Student: The target is the FAD assembly factor SdhE, from Alphaproteobacteria, and the binder is a nanobody.
Target sequence: MINYKNNLKKKILFRLIYTGTKESDILFKKYFINKIEDFNLEELNTIIQILSEFSDTEILSLLKKETINNKYDSFINKIIEK
Starting binder sequence: QVQLVESGGGLVQPGGSLRLSCAASRSNISNYLVGWYRQAPGKERESVASHLSPGLTFYADSVKGRFTISRDNAKNTVYLQMNSLKPEDTAVYYCTTLENNSDDPSWGQGTQVTVSS

Structure prediction before any mutation:
């Protein structure tokens, strides 16, 4: 359980390093990387699903509220408001 | 500490293909996170491809459908197959690995890819 959760955290951190723009590096650090220790297992799994389904550009658009995804909208709003 | 050596870069015409190799030594990397990053002059370093677990592979939008990351655990080597190359793909390409028990990724020295007529 603990090793699995830590493995998810490392996958997320590894995936989000160096996104190719300063804006995405800043926002992914703000909303995912800086909060990585605060996510529970369900939230970490949701982040993994988002990373598997979307590109960095698409994720940035979701975080900026330029696009909305019905499946993840509630989760995205939760991350942004915290 | 793992050592990473990239090879396979070079000069290629637009539309061409290259296969980059990243040979690992001093540690077996079969359970490590692996990725390819690139940096063009005057630009930020960006993730190109990452293999996080079976069935969980990322590609940058700019390379989807053209590039494929793979690994050969018997050879302790990671590959990046690059097809339909464009001038915009010109960059130094870096192999990166992360051990599950480490907070610091390992990086190779990089290999230059130049796509030009």
Everything we say about structure or binding here is computed from predicted models of the interface, not measured.

The first candidate carries two CDR3 mutations, Leu98 to Trp and Ser102 to Glu. After them, how well does this binder bind?

Tutor: Probably better than before, by a plain margin. In the starting design, Leu98 packs against the target's Phe14. Trp98 still covers Phe14 and also reaches the target's Lys10 and Leu13. Position 102 hydrogen-bonds to Lys10 through its own backbone, and that bond survives the change to Glu. Elsewhere, the binder's Tyr37 and Ser50 now touch Phe14 and Glu46 touches Gly20, while Leu56 loses Ile48 and Asp103 loses its salt bridge with Lys10. A likely reason for the gain is the larger aromatic surface of Trp, though the mutations arrive together and Glu102 may contribute. Both are carried forward, so this candidate becomes the parent.

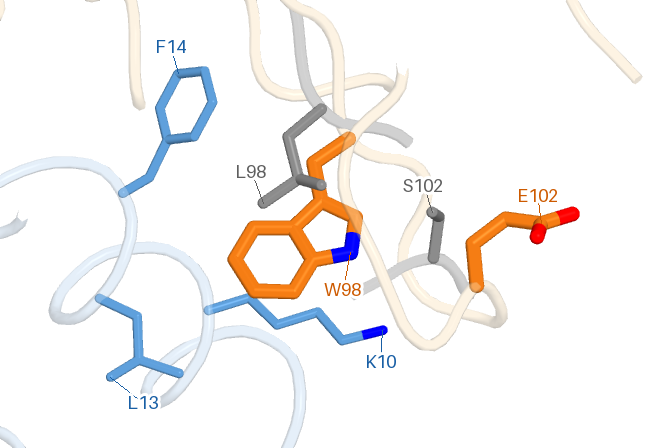
Close-up of Leu98 to Trp and Ser102 to Glu, with the old side chains gray, the new ones orange, and the target's Lys10, Leu13 and Phe14 blue. Only one of the repeated predictions is pictured each time, with dashes for its possible hydrogen bonds; a bond that most other predictions lack is treated as absent in the text.

Student: Next come Leu33 to Ile in CDR1 and Glu99 to Gly in CDR3. Does this variant hold on to the target more tightly?

Tutor: Seemingly yes, and again plainly so, by prediction. Yet the contacts hardly change. Ile33 packs on the target's Lys10, Lys11 and Phe14, just as Leu33 does. Gly99 keeps the hydrogen bond that Glu99 makes to Lys10, which is possible because it comes from the binder's backbone and not from the side chain. The neighbouring Asn100 even loses its contacts with the target's Asn6 and Asn7. So the listed contacts don't explain the predicted gain, and nothing here tells us which mutation matters more. Both stay, and this is the new parent.

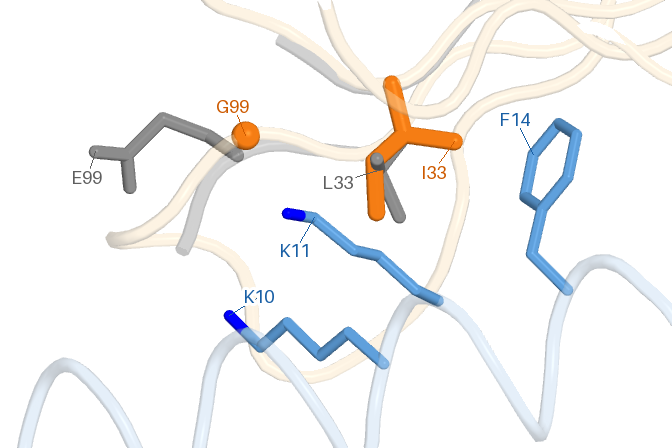
Close-up of Leu33 to Ile and Glu99 to Gly, with the target's Lys10, Lys11 and Phe14.

Student: Now two CDR2 mutations, Leu52 to Arg and Leu56 to Val. Would they be a gain or a loss for binding to the target?

Tutor: A loss, and a large one by the predictions. In the parent, Leu52 packs on the target's Lys11 and Phe14, and Leu56 packs on Ser52. The variant has no reliably predicted placement on the target, so there are no new contacts to compare. One plausible reason is charge: Arg52 would bring a positive side chain to a spot beside Lys11, which is also positive. Leu56 to Val is a milder change, but its share can't be separated. The parent stays as it was.

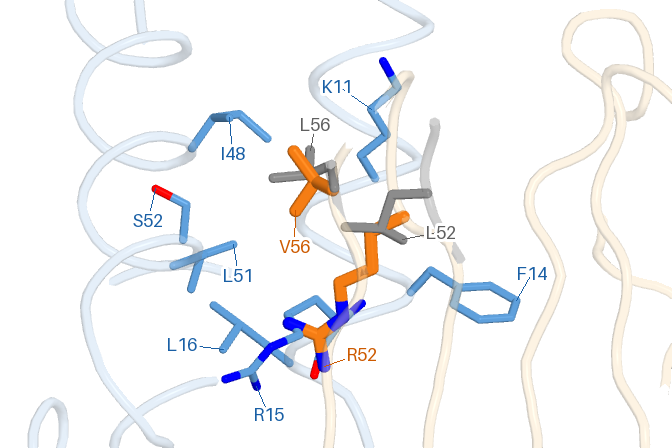
Close-up of Leu52 to Arg and Leu56 to Val, the variant laid onto the parent's pose, with the target's Lys11, Phe14, Arg15, Leu16, Ile48, Leu51 and Ser52.

Student: Staying in CDR2, could Thr57 to Ile together with Phe58 to Leu boost the binder's hold on the target?

Tutor: Yes, the pair is predicted to boost binding, by a plain margin. Residue 57 has no steady contact with the target either before or after. Phe58 packs on the target's Arg15, and Leu58 packs on Arg15 and Leu51. Leucine is smaller than phenylalanine but still apolar, which may suit this patch better. That remains an inference, since Ile57 could be helping in a way the contacts don't show. Both mutations are carried into the new parent.

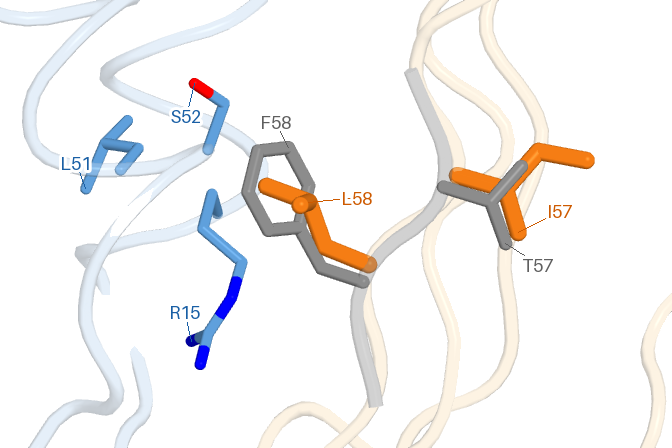
Close-up of Phe58 to Leu and Thr57 to Ile, with the target's Arg15, Leu51 and Ser52.

Student: The next candidate changes Leu52 to Asn and Ser53 to Arg, side by side in CDR2. How is the thermodynamic favourability of binding affected?

Tutor: It is predicted to go down, and steeply. Leu52 is the residue lying on the target's Lys11 and Phe14, while Ser53 only grazes Lys11. The variant can't be placed with confidence, so its contacts are unknown. Asn52 is polar, and it probably makes a poorer partner than leucine for the aromatic ring of Phe14. Arg53 adds a positive charge close to Lys11, so it may share the blame. The parent is unchanged.

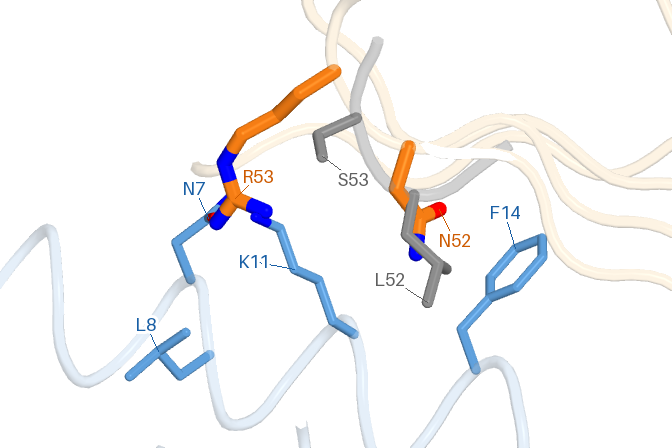
Close-up of Leu52 to Asn and Ser53 to Arg, the variant laid onto the parent's pose, with the target's Asn7, Leu8, Lys11 and Phe14.

Student: Suppose Gly35 in CDR1 becomes Ile and Ser53 becomes Lys. Will the target be bound less tightly?

Tutor: Yes, much less tightly, according to the predictions. In the parent, Gly35 comes only marginally close to the target's Phe14, and Ser53 is just as marginal against Lys11. In the variant, Ile35 has no steady contact. Lys53 packs on the target's Ile17 and Tyr18, and its side chain hydrogen-bonds to the backbone of Ile17. Those look like gains, but the whole binder sits differently on the target, so they belong to another arrangement. Isoleucine is far bulkier than glycine, and crowding at position 35 is one possible cause. The parent stays.

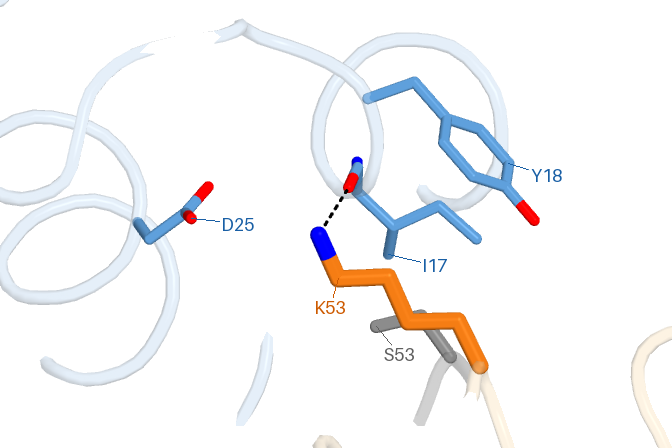
Close-up of Ser53 to Lys, the old binder laid onto the new pose, with the target's Ile17, Tyr18 and Asp25.

Student: What about larger aromatic residues, with Ile33 to Tyr in CDR1 and Leu52 to Phe in CDR2? How well does this binder bind?

Tutor: Probably far less well than the parent. Ile33 packs on the target's Lys10, Lys11 and Phe14, and Leu52 shares Lys11 and Phe14 with it. No trustworthy placement is predicted for the variant, so we can't see what Tyr33 or Phe52 would touch. Both new side chains are bigger than the ones they replace, and there may be too little room for them next to Phe14. Which one does the harm is unresolved, and neither is kept.

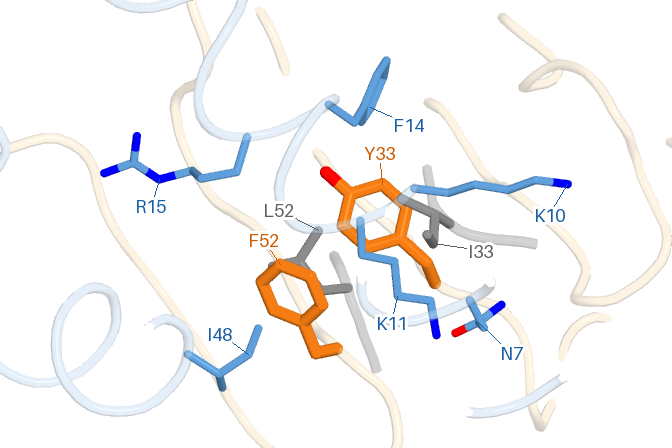
Close-up of Ile33 to Tyr and Leu52 to Phe, with the target's Asn7, Lys10, Lys11, Phe14, Arg15 and Ile48.

Student: Then a smaller residue at 52: Leu52 to Val, paired with Gly99 to Tyr in CDR3. Does this variant hold on to the target more tightly?

Tutor: Seemingly not; its grip is predicted to loosen greatly. Leu52 covers the target's Lys11 and Phe14, and Gly99 gives a backbone hydrogen bond to Lys10. The variant's position on the target is too uncertain to say whether either survives. Valine is apolar like leucine but shorter, so it may cover less of Phe14. Tyr99 puts a large side chain where there was none, and it could equally be the cause. The parent remains.

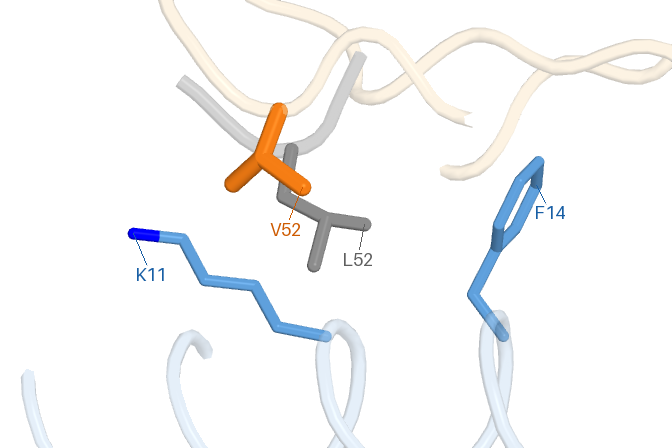
Close-up of Leu52 to Val, the variant laid onto the parent's pose, with the target's Lys11 and Phe14.

Student: Would Ile33 to Gln in CDR1, with Thr97 to Met in CDR3, be a gain or a loss for binding to the target?

Tutor: A loss, and a large one in the predictions. Ile33 is the apolar residue resting on the target's Lys10, Lys11 and Phe14, whereas Thr97 has no steady contact with the target. The variant has no dependable pose to read contacts from. The likelier culprit is Gln33, because a polar side chain suits the ring of Phe14 less well than isoleucine does, but Met97 isn't ruled out. Nothing is carried forward.

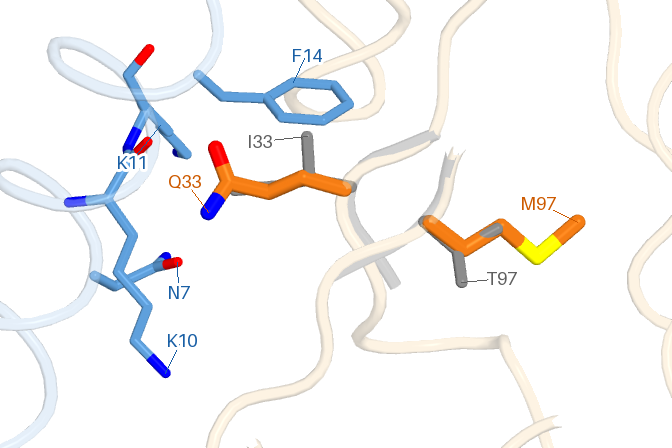
Close-up of Ile33 to Gln and Thr97 to Met, with the target's Asn7, Lys10, Lys11 and Phe14.

Student: Could Leu58 to Phe in CDR2, with Trp98 to Leu in CDR3, boost binding to the target?

Tutor: No, the pair is predicted to weaken it, and by a lot. Both positions return to their starting residues. Phe58 keeps the target's Arg15 and Leu51 and adds Ser52, so its own contacts don't look poorer. Leu98 keeps Lys10 and Phe14 but gives up Leu13, which Trp98 reaches. Glu46 also loses Thr19, and Leu56 loses Ser52. The smaller, non-aromatic surface at 98 is a reasonable explanation, though Phe58 may matter too. The parent keeps Leu58 and Trp98.

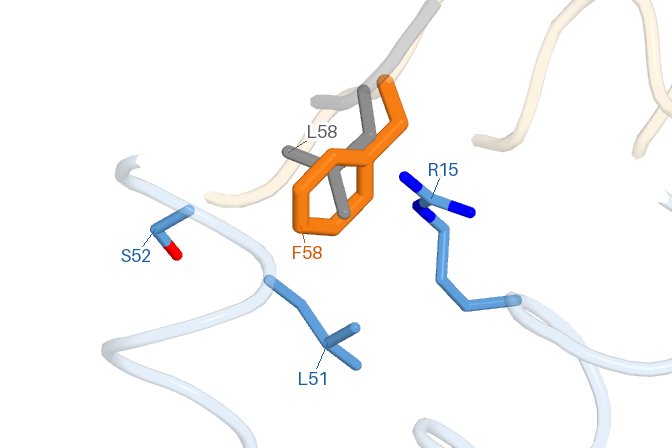
Close-up of Leu58 to Phe, with the target's Arg15, Leu51 and Ser52.

Student: How is the favourability of binding affected by Ile33 to Pro in CDR1 and Gly55 to Asp in CDR2?

Tutor: It is expected to go down sharply. Ile33 does the packing on the target's Lys10, Lys11 and Phe14, while Gly55 has no steady target contact. The model doesn't settle on a believable pose for the variant. Proline is smaller than isoleucine and may leave Phe14 less well covered, but the new negative charge at 55 came with it, so the cause stays open. The parent is kept.

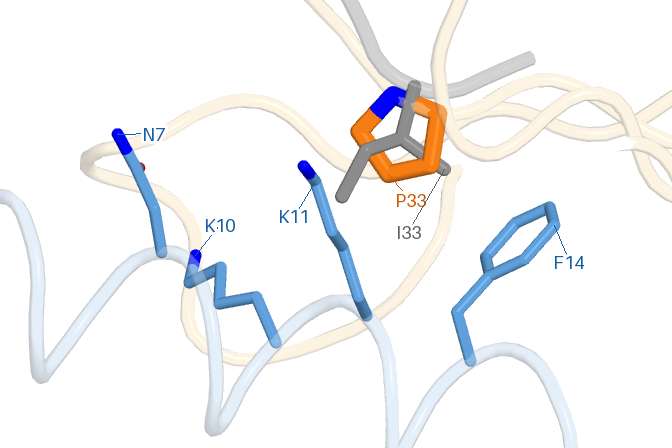
Close-up of Ile33 to Pro, with the target's Asn7, Lys10, Lys11 and Phe14.

Student: Will the target be bound less tightly after Leu58 to Phe in CDR2 and Glu102 to Ser in CDR3?

Tutor: Yes, far less tightly, by prediction. Phe58 again packs on the target's Arg15, Leu51 and Ser52, and Ser102 keeps the backbone hydrogen bond to Lys10. The visible losses are elsewhere: Glu46 leaves Thr19, and Leu56 leaves Ser52. Those seem modest beside so large a drop. One possible reason is that Ser102 removes a negative charge near the positive Lys10, but Phe58 is just as much a suspect. Neither mutation is carried forward.

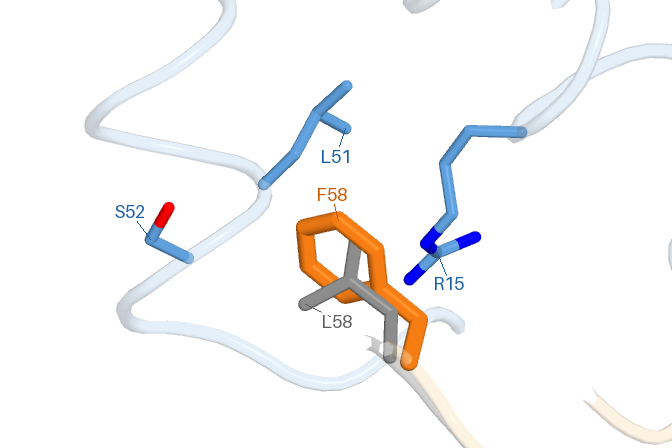
Close-up of Leu58 to Phe, with the target's Arg15, Leu51 and Ser52.

Student: Here is a pair of small steps up from glycine: Gly35 to Ala in CDR1 and Gly99 to Asn in CDR3. How well does this binder bind?

Tutor: Probably much less well than the parent. Gly35 sits at the edge of contact with the target's Phe14, and Gly99 hydrogen-bonds to Lys10 through its backbone. The variant's placement is too unsure to show what becomes of either. Each mutation adds a side chain where glycine has none, so lack of space is a fair guess at one site or both. The parent stands.

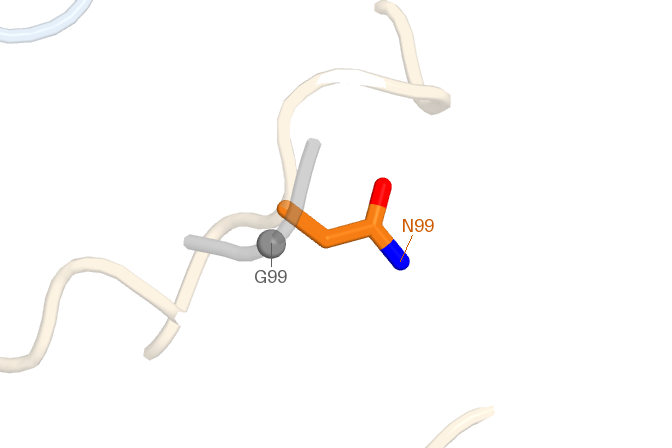
Close-up of Gly99 to Asn; no target residue is close enough to be drawn.

Student: Does the variant with Ser50 to Pro in CDR2 and Glu102 to Ser in CDR3 hold on to the target more tightly?

Tutor: Seemingly not; its grip is predicted to loosen badly. Pro50 still packs on the target's Phe14, as Ser50 does, and Ser102 keeps its backbone hydrogen bond to Lys10. Around them, Leu58 gains Ser52, but Glu46 loses Thr19 and Gly20, and Leu56 loses Ser52. Losing the negative charge at 102 may again weaken the pull on Lys10, although Pro50 could be responsible instead. The parent is unchanged.

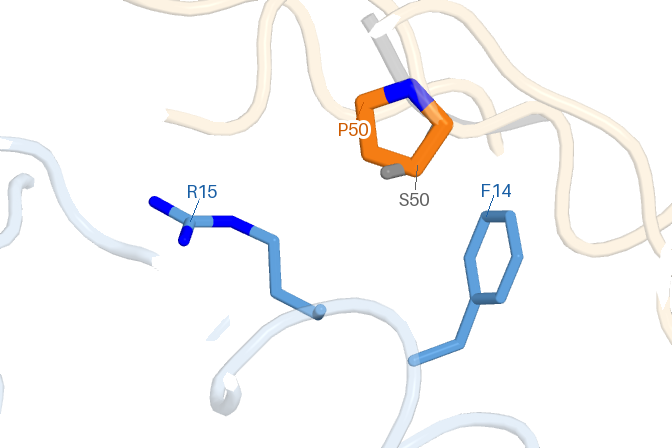
Close-up of Ser50 to Pro, with the target's Phe14 and Arg15.

Student: Would Ile33 to Asp in CDR1, with Leu58 to Met in CDR2, be a gain or a loss for binding to the target?

Tutor: A loss, predicted to be large, even though Asp33 forms a salt bridge with the target's Lys11. It still packs on Phe14 but no longer on Lys10. Met58 holds Arg15 and Leu51 and adds Ser52, and the backbone of Ser53 gains a hydrogen bond to Lys11. Against that, Tyr37 and Ser50 both lose Phe14, and Glu46 loses Thr19. A charged side chain is probably a poor match for Phe14, and the salt bridge doesn't seem to make up for it. Met58 may also play a part, so neither is kept.

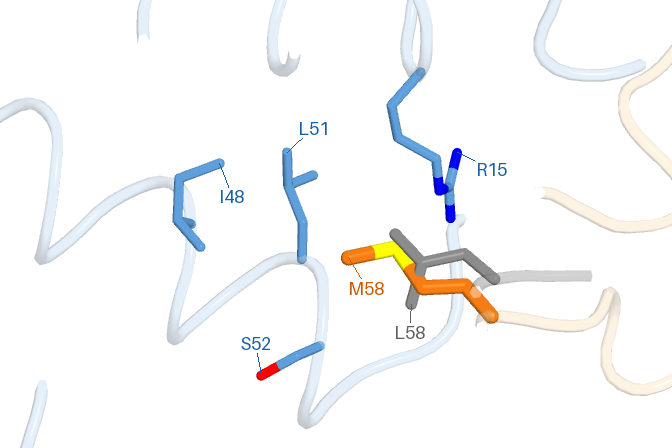
Close-up of Leu58 to Met, with the target's Arg15, Ile48, Leu51 and Ser52.

Student: Could Ile33 to Leu in CDR1, with Glu102 to Ser in CDR3, boost binding to the target?

Tutor: No, the predictions point to weaker binding, again by a wide margin. The contacts give little warning of this. Leu33 packs on the target's Lys10, Lys11 and Phe14 exactly as Ile33 does, Ser102 keeps the backbone hydrogen bond to Lys10, and Leu58 even gains Ser52. The lost negative charge near Lys10 is a possible reason, but a preference for isoleucine at 33 would fit too. The parent stays.

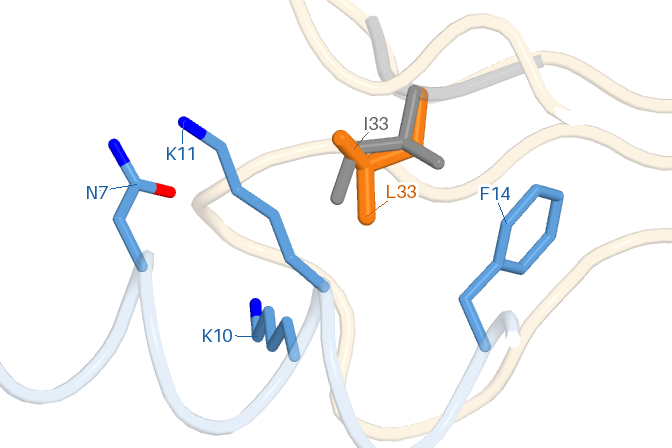
Close-up of Ile33 to Leu, with the target's Asn7, Lys10, Lys11 and Phe14.

Student: And how is the favourability of binding affected by Ser50 to Asp and Leu56 to Ile, both in CDR2?

Tutor: It is predicted to go down, and heavily. In the parent, Ser50 packs on the target's Phe14, and Leu56 packs on Ile48 and Ser52. No firm pose emerges for the variant, so the new contacts can't be read. Asp50 would set a negative charge against the apolar ring of Phe14, which is a likely problem. Ile56 is a gentler swap, though not cleared. The parent is kept.

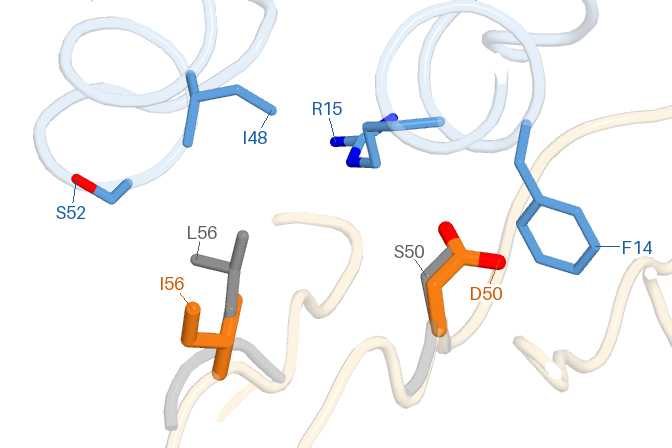
Close-up of Ser50 to Asp and Leu56 to Ile, the variant laid onto the parent's pose, with the target's Phe14, Arg15, Ile48 and Ser52.

Student: That was the last candidate. Which design comes out on top?

Tutor: The parent carrying Leu33 to Ile, Thr57 to Ile, Phe58 to Leu, Leu98 to Trp, Glu99 to Gly and Ser102 to Glu. It is predicted to be far better than the starting design, and its modelled interface is a confident one.
Final binder sequence: QVQLVESGGGLVQPGGSLRLSCAASRSNISNYIVGWYRQAPGKERESVASHLSPGLILYADSVKGRFTISRDNAKNTVYLQMNSLKPEDTAVYYCTTWGNNEDDPSWGQGTQVTVSS

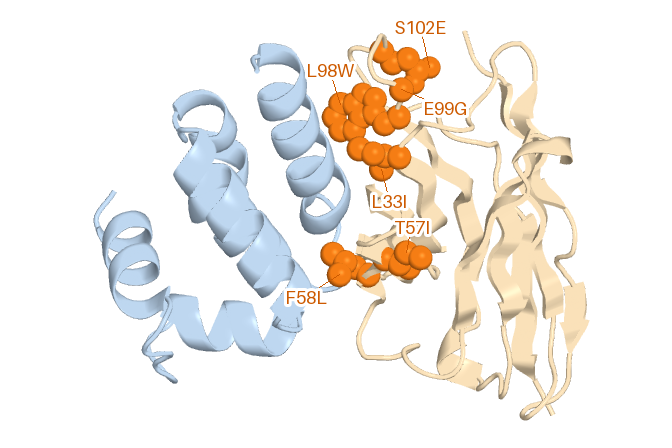
The whole final complex, with the target pale blue, the binder pale orange, and the side chains that differ from the start shown as orange spheres.

Student: So what does this target want from a binder?

Tutor: The predictions favor an apolar surface gathered around the target's Phe14, with the neighbouring lysines served as well. Ile33, Leu52 and Trp98 carry much of it. At 33, every replacement tried on the later parents does badly, whether polar, charged, aromatic or proline, and even leucine does, though always with a partner mutation. At 52, leucine is favored over arginine, asparagine, phenylalanine and valine, with the same caution. At 98, a large aromatic looks better than leucine.

At the other end of CDR2, Leu58 serves Arg15 and Leu51, and Leu56 serves Ile48 and Ser52. Apolar leucine is the safe choice at both. Small residues are favored at 35, 50 and 99: glycine at 35 and 99, where the backbone of 99 bonds to Lys10, and serine at 50 against Phe14. Glu102 is worth keeping, since each pair that removes it is predicted to fare much worse, but its effect is never isolated.

The framework matters too. The side chain of Tyr37 bonds to the backbone of Phe14, Arg45, Ser47 and Trp107 meet Tyr18, and Asp61 bonds to Ser55. What the predictions advise against is extra positive charge near Lys11, polar or charged side chains facing Phe14, and bulk where glycine sits. They also warn that a new salt bridge or hydrogen bond is no guarantee of a better binder, because candidates that gain one can still rank far lower.